# Redesigning a nanobody against a PH domain-containing protein from *Mariprofundus*

The target is a PH domain-containing protein from the bacterium *Mariprofundus*; the sequence used may be only one domain of it.

Target sequence: MPESQSTFIWYHAENLNMSEMKKWLKLVKEQTGAECRLYVRRKEGKTTFMESYADISPATTMAIEGLAAAHPLFNGISRRAESFLRIDEL

Starting nanobody: QVQLVETGGGLVQAGGSLRLSCAASGNISRVLYMGWFRQAPGKQRELVAAIYRGGITSYADSVKGRFTISRDNTKGSVYLQMNSLKPEDTAVYYCAALVSISSNTLRDYWGRGTQVTVSS

This is the structural model for those sequences.
């Protein structure tokens, strides 16, 4: 069932190389067409990254996570995906 | 437009093998990835295996080492070889393709699905 949603994928990682992150996001765009907006939070010695993908299908979310599972950058990193339907402006 | 048709489903005993085929027709030159998804009754649809441009493949943990995805690039056909089948592999299996319609427009295409039933 193709349905547009916004998908947020977050993970804790202390030593990710930003050059490798840029290559990762480029690979995602090339292989799935999905454009990411990347966020980071640093709090109490923890670093959390969040990949944000607006208006992608559930199948594309699964394909992104499939691509990540095959990618050595995320070895030992637990990615958590959450998807939401966008509520039009309030 | 892309049409996808799955074949190869059926009833098989546990430990057996099946090979699913997905025939793609239409404008297949803009396909970014193709994959197999499955849905068992009462469960959410899950990605089983995907094949991306450049030959990158990915698999669900539950099927690694048992299932192999492959593609005939000239025909745009995708196959799923399923070995060592288990009752928990029972589901409707769907072929899907993501197609770049334009530089900013993507479209998912889905087959109608094929039933795989693994008896113990």

Every structure and every outcome below is a computer model's opinion of how the two chains fit together, and nothing here was measured at the bench. Residues are numbered sequentially along each chain, not by an antibody scheme.

## Y52F

Y52 sits in CDR2 of the nanobody. In the starting design its ring lay against Q31, A63 and L67 of the target, and its side chain hydrogen-bonded to the backbone of A63 and L67. The change to phenylalanine keeps the ring and removes the hydroxyl.

This variant came out ahead in the prediction and became the best design so far. F52 kept the packing against Q31, A63 and L67 and gave up both hydrogen bonds. A likely reason is that a greasy ring suits A63 and L67, and that burying a hydroxyl has a cost its hydrogen bonds may not fully repay.

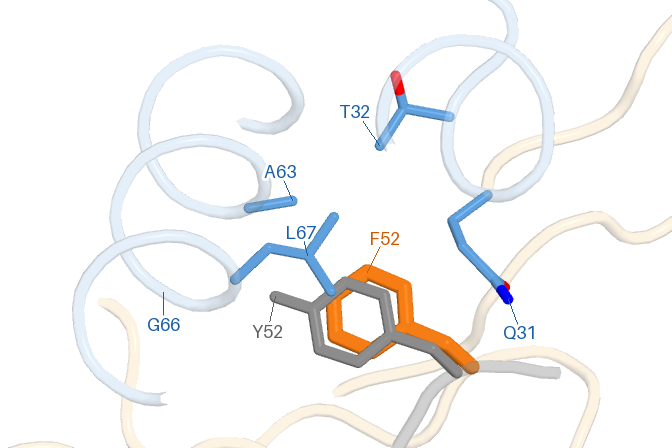
Close-up of Y52F, with the old side chain in gray, the new one in orange and target residues Q31, T32, A63, G66 and L67 in blue. Throughout, dashed lines are the polar contacts of just the one model drawn; the text goes by what most predictions agree on, which may be fewer bonds.

## L106I

L106 is in CDR3, where it packed against G33, a loop residue of the target. Isoleucine has the same number of carbon atoms, but it branches right next to the backbone, where leucine branches one carbon further out.

Predicted binding was reduced, so L106 stayed. I106 still touched G33, and binder residue I56 picked up a contact with L67, but framework residue W110 lost its packing on target A59. Since the two side chains are equally greasy, the difference probably lies in shape: the branch close to the backbone may fit less well here.

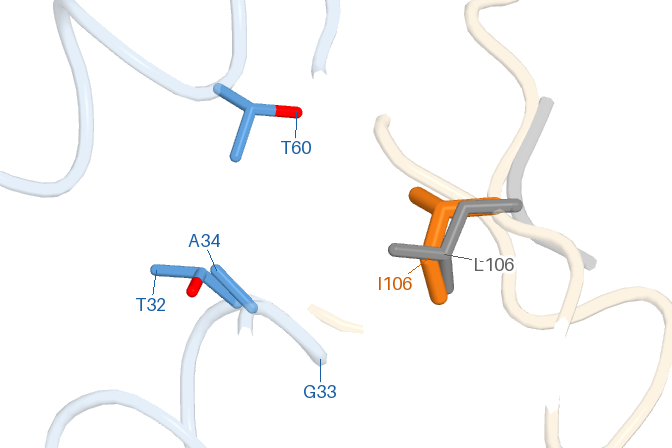
Close-up of L106I, with target residues T32, G33, A34 and T60.

## S58F

S58 lies near the end of CDR2. It packed against G66 on a target helix, and its hydroxyl hydrogen-bonded to that residue's backbone. Phenylalanine swaps this small polar side chain for a large aromatic one.

The change was computed to be unfavorable, and S58 was kept. F58 still packed against G66, but the hydrogen bond was gone, as it had to be, because a phenylalanine side chain cannot form one. The extra bulk brought no new target contact to make up for it, which probably explains the result.

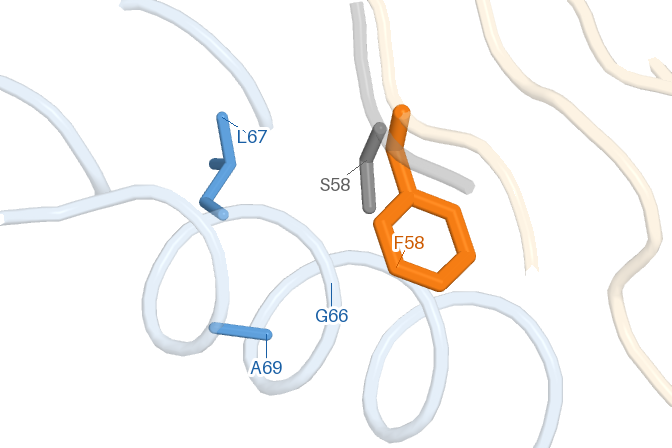
Close-up of S58F, with target residues G66, L67 and A69.

## F52L and L98N

Two changes were made together. F52, in CDR2, packed against target residues Q31, A63 and L67. L98, in CDR3, packed against T32. The first change trades an aromatic ring for a smaller aliphatic side chain; the second trades a greasy side chain for a polar amide.

The pair was predicted to be strongly damaging, and neither change was carried forward. The model no longer settled on a placement it trusted, so there are no new contacts worth interpreting. Both changes take greasy surface away from the interface, which may be why it failed to hold, but the pair cannot show which loss mattered more.

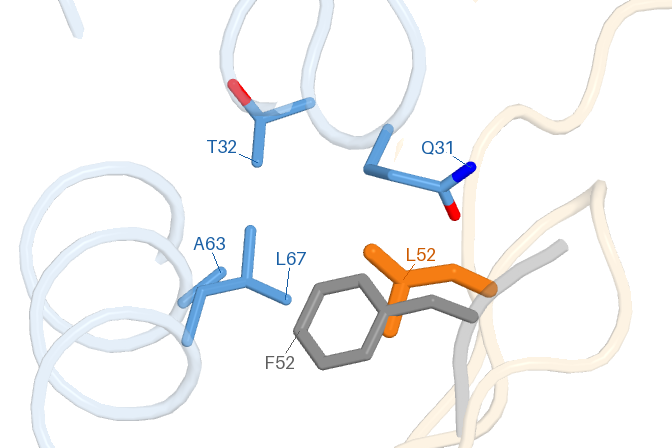
Close-up of F52L, with target residues Q31, T32, A63 and L67.

## F52Y and L106S

This variant put tyrosine back at position 52, where F52 had been packing against Q31, A63 and L67, and at the same time replaced L106, the CDR3 residue resting on target G33, with serine.

Predicted binding was reduced, and the best design so far kept F52 and L106. Y52 held the same packing and regained a hydrogen bond to the backbone of A63. S106 formed a hydrogen bond to the backbone of T32. Other binder residues gained contacts too: L32 with Q31, I56 with L67, and the backbone of S103 with K29. Against that, F37 lost A59, L47 lost M62, and D108 lost its hydrogen bond to target S57. Serine is much smaller than leucine and fills less space, which may have loosened the packing, though the two changes were not separated here.

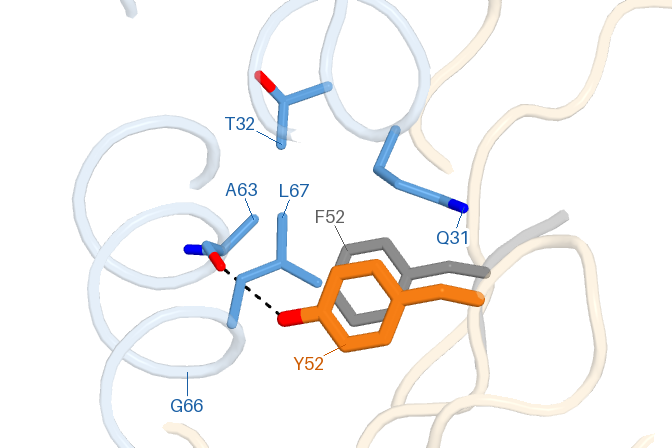
Close-up of F52Y, with target residues Q31, T32, A63, G66 and L67.

## L32Y

L32 is in CDR1 and made a single contact, packing against T32 of the target. Tyrosine is larger, aromatic, and carries a hydroxyl.

The change was predicted to be advantageous, and L32Y was carried forward. Y32 reached a whole stretch of the target, packing against E30, Q31, T32 and G33, while binder residue I56 gained a contact with Q31. The simplest reading is size: a broad ring covers more of this mostly polar stretch than leucine can.

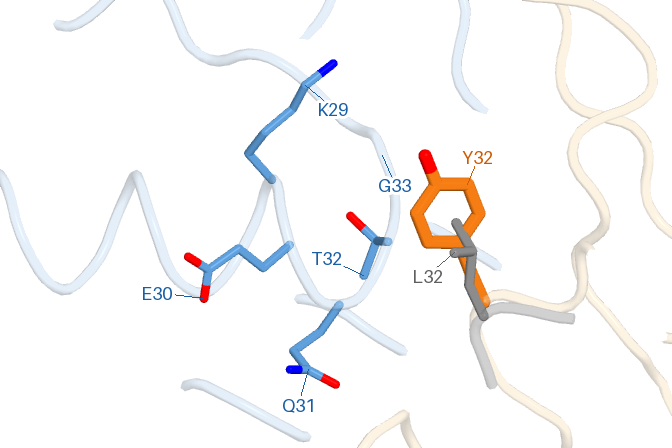
Close-up of L32Y, with target residues K29, E30, Q31, T32 and G33.

## Y33D and S58G

Next door in CDR1, Y33 packed against A63 of the target and hydrogen-bonded through its hydroxyl to the backbone of A59 and to T60, both backbone and side chain. S58, in CDR2, packed against G66. The variant replaced Y33 with a short, negatively charged aspartate and S58 with glycine, which has no side chain.

Together the changes were computed to be highly unfavorable, and the best design so far was left as it was. The nanobody was modelled in a different position on the target, with D33 only grazing M62 and A63 and G58 making no lasting contact. Aspartate offers neither the ring nor the reach of tyrosine, and its charge is a poor match for A63, so it is a plausible culprit. The loss of S58 may have contributed as well.

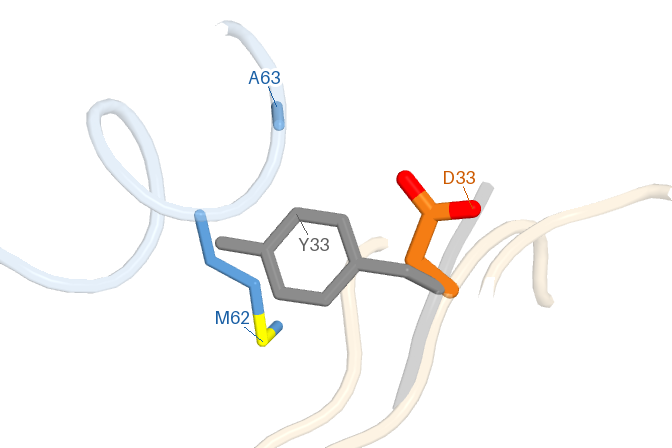
Close-up of Y33D, with the old binder laid onto the new pose and target residues M62 and A63 shown.

## Y32N

Position 32 was changed again, this time from the tyrosine that packed against target residues E30, Q31, T32 and G33 to asparagine, which is small and polar.

Computed binding went down sharply, and Y32 stayed. N32 had only faint contact with Q31, T32 and G33 and none with E30. The neighboring Y33 also lost its hydrogen bonds to T60. Asparagine is polar enough for this stretch of the target, so the likely shortfall is surface: it has no ring to lay across these residues.

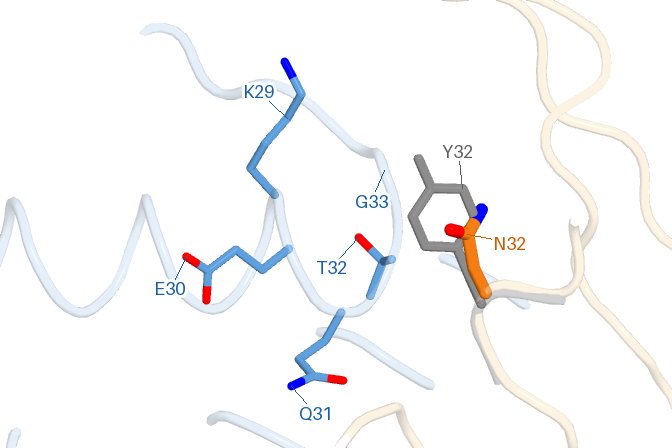
Close-up of Y32N, with target residues K29, E30, Q31, T32 and G33.

## D108N

D108 is in CDR3, and its side chain hydrogen-bonded to S57, in a target loop. Asparagine is almost the same size and can still form hydrogen bonds, but it has no negative charge.

The change was predicted to be severely damaging, and D108 was retained. The nanobody was modelled in a different pose, in which N108 had no lasting contact with the target. With size nearly constant, the missing charge is the natural suspect, since a carboxylate usually makes a stronger hydrogen bond to a hydroxyl than a neutral amide does. That a single lost contact should move the whole binder is more than the contacts themselves explain.

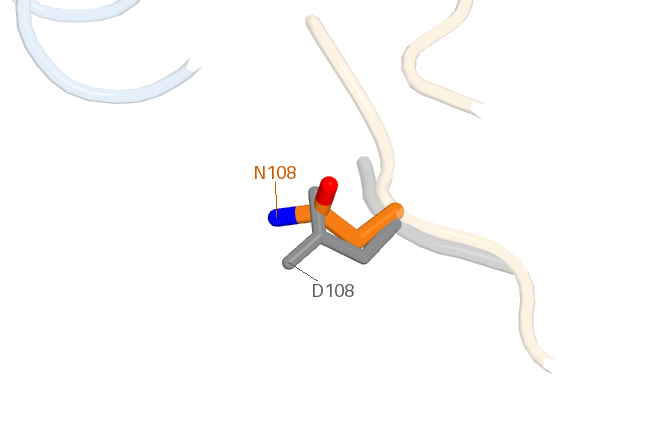
Close-up of D108N, with the old binder laid onto the new pose and no target residue close enough to be drawn.

## G54A and D108E

Two changes again came together. G54, in CDR2, had no lasting contact with the target, and alanine adds a single methyl group there. D108 hydrogen-bonded to target S57, and glutamate keeps its charge on a side chain one carbon longer.

The pair came out ahead in the prediction, and both changes were carried forward. E108 kept the hydrogen bond to S57, and the backbone of A54 formed a new one to Q31. Around them, Y33 and F52 of the binder both gained packing against T32, and I56 gained L27, while Y33 lost its hydrogen bond to the backbone of A59. Alanine makes a loop less flexible than glycine does, which may have steadied CDR2 near Q31, but the gain cannot be assigned to either change alone.

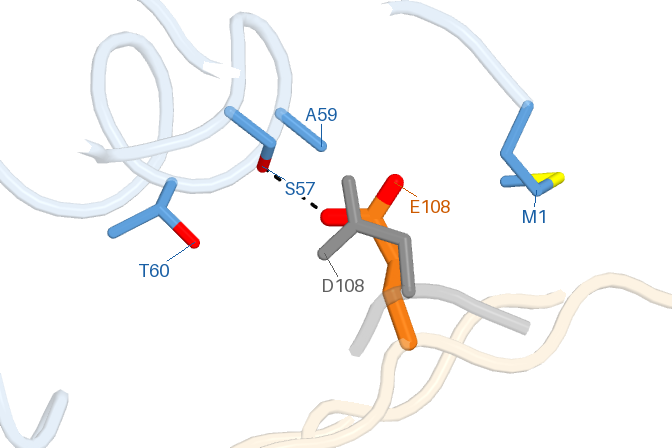
Close-up of D108E, with target residues M1, S57, A59 and T60.

## A54T and L106Q

At this point A54 hydrogen-bonded to target Q31 through its backbone, and L106 still packed against G33. The variant put threonine at 54, adding a hydroxyl and some bulk, and glutamine at 106, replacing a greasy side chain with a polar one of similar length.

Predicted binding was essentially unchanged, so the best design so far was not replaced. T54 kept the backbone hydrogen bond to Q31 and added a side-chain hydrogen bond and packing to the same residue. Q106 hydrogen-bonded to the backbone of G33. Meanwhile Y33 lost its packing against T32, and I56 lost L27. New polar contacts and lost packing may have roughly cancelled out, and either change could be hiding an effect of the other.

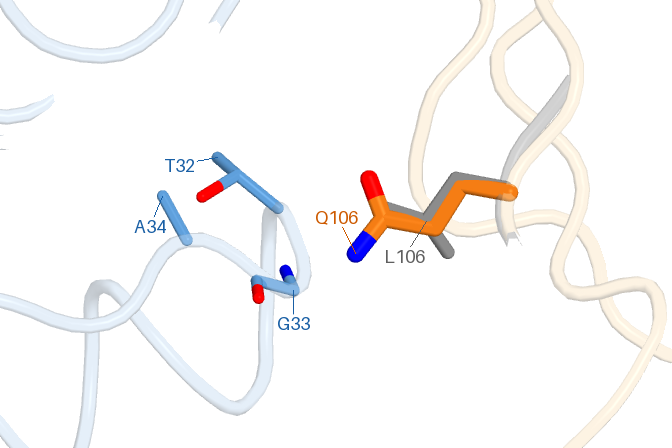
Close-up of L106Q, with target residues T32, G33 and A34.

## Y33L and T57V

Y33 now packed against T32 and A63 of the target and hydrogen-bonded to T60, through both its backbone and its side chain. T57 of the binder, in CDR2, made only slight contact with A70. Leucine at 33 keeps a greasy side chain but loses the ring and hydroxyl; valine at 57 is close to threonine in shape but has no hydroxyl.

The pair was computed to be far less favorable, and neither change was kept. L33 had only faint contact with Q31 and A63, and the hydrogen bonds to T60 were gone. V57 touched A70 as lightly as T57 had. The contacts therefore point to position 33, where greasiness alone seems not to replace tyrosine, although the variant does not isolate it.

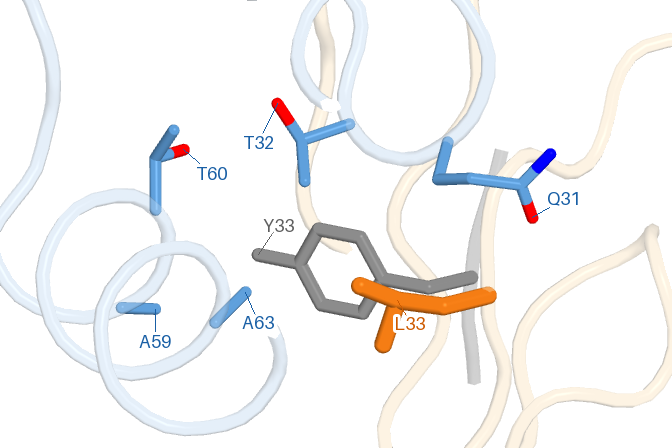
Close-up of Y33L, with target residues Q31, T32, A59, T60 and A63.

## Y33H

Here Y33 was changed alone, from the same starting contacts: packing against T32 and A63, and hydrogen bonds to T60. Histidine is aromatic and can form hydrogen bonds, but its ring is smaller and more polar, and it lacks tyrosine's hydroxyl.

The change was predicted to be severely damaging, and Y33 stayed. The model gave no placement it could stand behind, so the new contacts cannot be read. A shorter, more polar ring probably cannot both pack against A63 and reach T60 as tyrosine does.

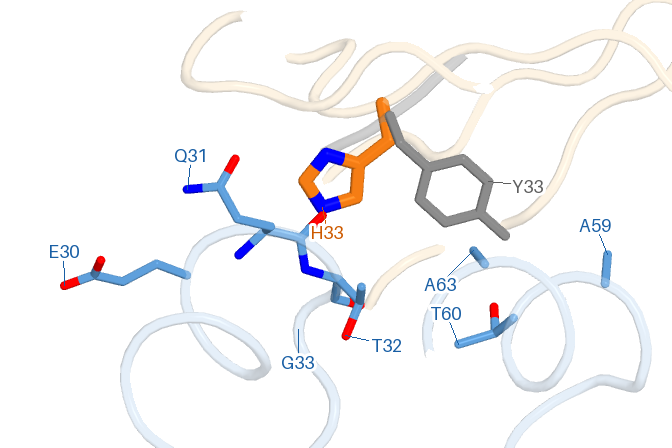
Close-up of Y33H, with the variant laid onto the earlier design's pose and target residues E30, Q31, T32, G33, A59, T60 and A63 shown.

## T57W

T57 of the binder, with its slight contact to A70, was changed alone to tryptophan, the largest side chain available.

The variant came out behind in the prediction, and T57 was kept. W57 touched A70 no more firmly than threonine had. The differences appeared elsewhere: Y33 lost its hydrogen bonds to T60, and F52 lost its packing against T32. So large a side chain may have disturbed its neighbors while gaining nothing from the target itself.

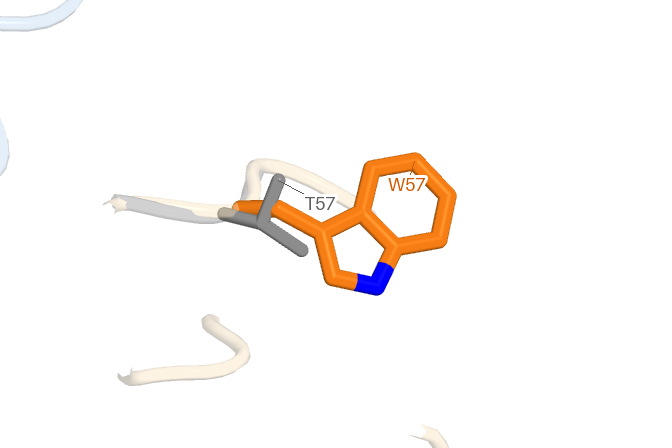
Close-up of T57W, with no target residue close enough to be drawn.

## F52V and L106F

F52 now packed against Q31, T32, A63 and L67, and L106 against G33. The variant moved the aromatic ring, in a sense, by placing a small valine at 52 and a phenylalanine at 106.

Predicted binding fell steeply, and both original residues were kept. The model did not arrive at a dependable pose, so neither new side chain can be assigned contacts. Valine is far too small to cover the four residues F52 touched, which may account for much of the drop, but the effect of phenylalanine at 106 remains unknown.

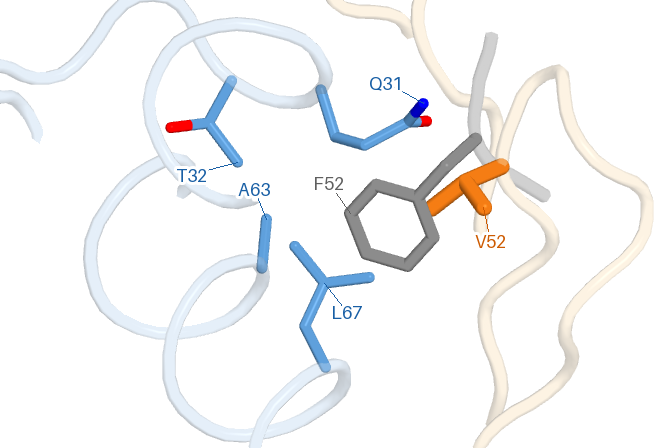
Close-up of F52V, with target residues Q31, T32, A63 and L67.

## F52Y

Tyrosine was tried once more at position 52, now as the only change, in place of the phenylalanine packing against Q31, T32, A63 and L67.

It was predicted to be tolerated, with no real difference, and F52 was kept. Y52 held all four packing contacts and added hydrogen bonds to the backbone of A63 and L67. In this context the hydrogen bonds seem to roughly offset the cost of burying the hydroxyl, whereas the starting design had favored phenylalanine. The contacts do not show why the balance shifted.

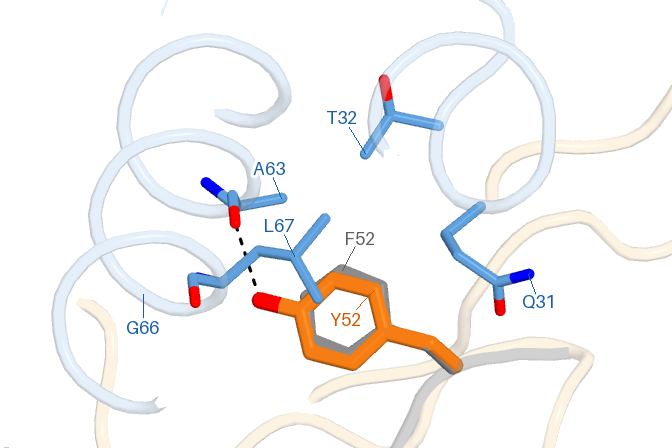
Close-up of F52Y, with target residues Q31, T32, A63, G66 and L67.

## Y33T and E108I

Y33, with its packing against T32 and A63 and its hydrogen bonds to T60, was replaced by threonine, which keeps a hydroxyl but has no ring. E108, hydrogen-bonded to target S57, was replaced by isoleucine, which has neither charge nor polarity.

The pair was computed to be strongly unfavorable, and the best design so far stood. No trustworthy pose emerged. Threonine is too small to stand in for tyrosine, and isoleucine cannot hydrogen-bond to S57 through its side chain, so either change could plausibly do harm; their shares cannot be separated.

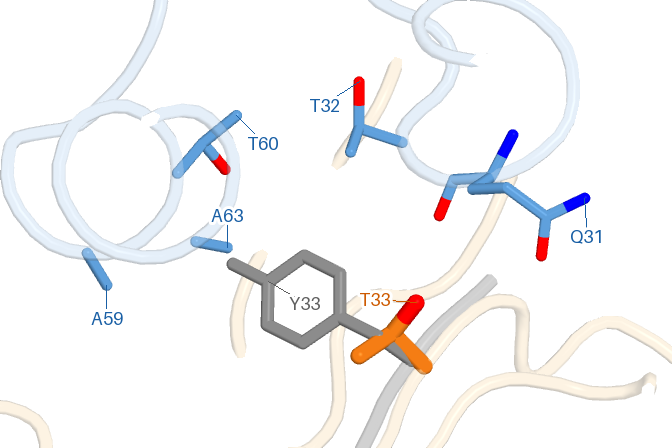
Close-up of Y33T, with the variant laid onto the earlier design's pose and target residues Q31, T32, A59, T60 and A63 shown.

## L106M

L106, packing against target G33, was changed to methionine, which is also greasy but unbranched and more flexible.

Computed binding did not move appreciably, and L106 was kept. M106 packed against G33 just as leucine had. Similar size and greasiness, with no branch beside the backbone, probably make the two interchangeable here.

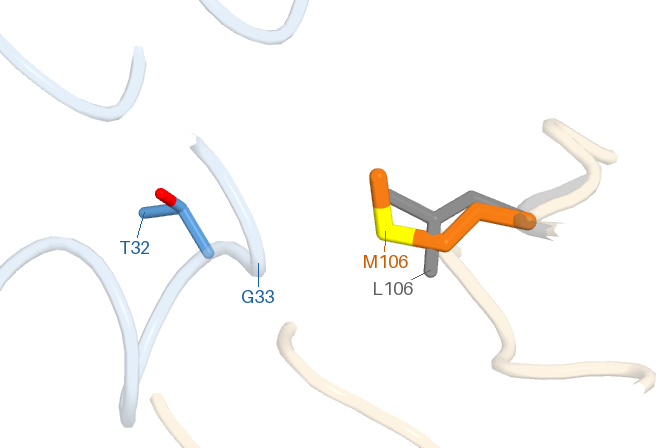
Close-up of L106M, with target residues T32 and G33.

## I56L

I56, in CDR2, packed against L27 and L67 of the target. Leucine has the same size and greasiness, with its branch one carbon further out.

The change was predicted to be neutral, and I56 stayed. L56 packed against the same two leucines. A greasy patch like this one probably accepts either shape.

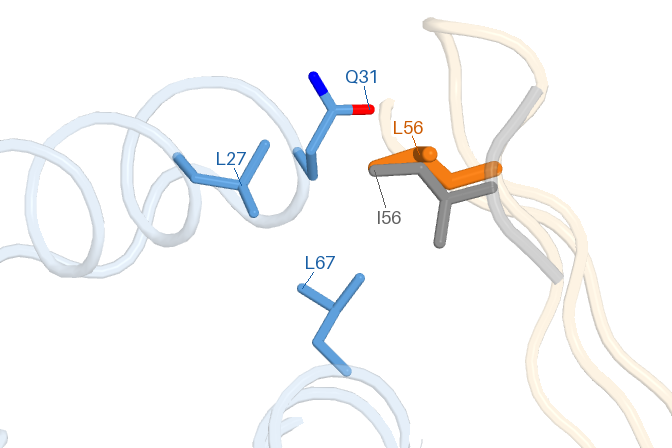
Close-up of I56L, with target residues L27, Q31 and L67.

## The overall best design

The overall best was the variant that introduced G54A and D108E on top of Y52F and L32Y. With those four changes, it was predicted to bind far better than the starting nanobody, and the model was confident of its interface.

Best design: QVQLVETGGGLVQAGGSLRLSCAASGNISRVYYMGWFRQAPGKQRELVAAIFRAGITSYADSVKGRFTISRDNTKGSVYLQMNSLKPEDTAVYYCAALVSISSNTLREYWGRGTQVTVSS

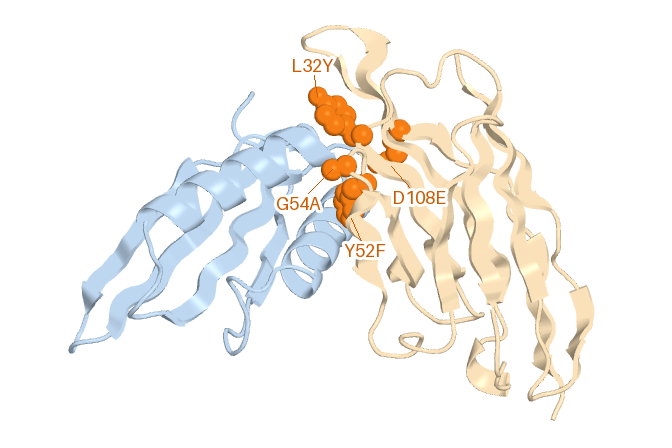
The whole complex, with the target in pale blue, the binder in pale orange and the side chains that differ from the start as orange spheres.

## What this target wants from a binder

The predictions favor a nanobody that lays aromatic and greasy side chains over the target's helical surface and anchors the edge with a few well-placed polar contacts.

Position 33 looks the most demanding. Tyrosine packs against T32 and A63 and hydrogen-bonds to T60, and aspartate, leucine, histidine and threonine were all predicted to be far worse. Only histidine was tested alone, but the pattern suggests that ring and hydroxyl are needed together. Position 32 also favors tyrosine, whose ring spans E30 to G33; leucine covered less, and asparagine was strongly disfavored.

Position 52 wants an aromatic ring against Q31, A63 and L67. Phenylalanine was preferred at first, and tyrosine was equally good later. Leucine and valine appeared only in pairs that failed badly, so they are best avoided, with some doubt. Position 56 suits a medium-sized greasy side chain, isoleucine or leucine, facing L27 and L67.

Position 108 calls for a negative charge near S57. Aspartate and glutamate both kept that hydrogen bond, while neutral asparagine was predicted to be very costly. Whether glutamate beats aspartate is open, because it arrived with G54A. At position 54, alanine is a sound choice and threonine seems acceptable, though neither was tested alone.

Position 106 is more forgiving. Leucine and methionine were equivalent, and glutamine was tolerated alongside A54T, so greasiness is not essential there. Isoleucine was worse, and serine was worse in a pair, which hints at a preference for a longer side chain without a branch beside the backbone.

Finally, the predictions advise against bulk at the edge of CDR2. Phenylalanine at 58 cost the hydrogen bond to G66, and tryptophan at 57 gained no contact. Small polar residues, the original serine and threonine, remain the better choice at both positions.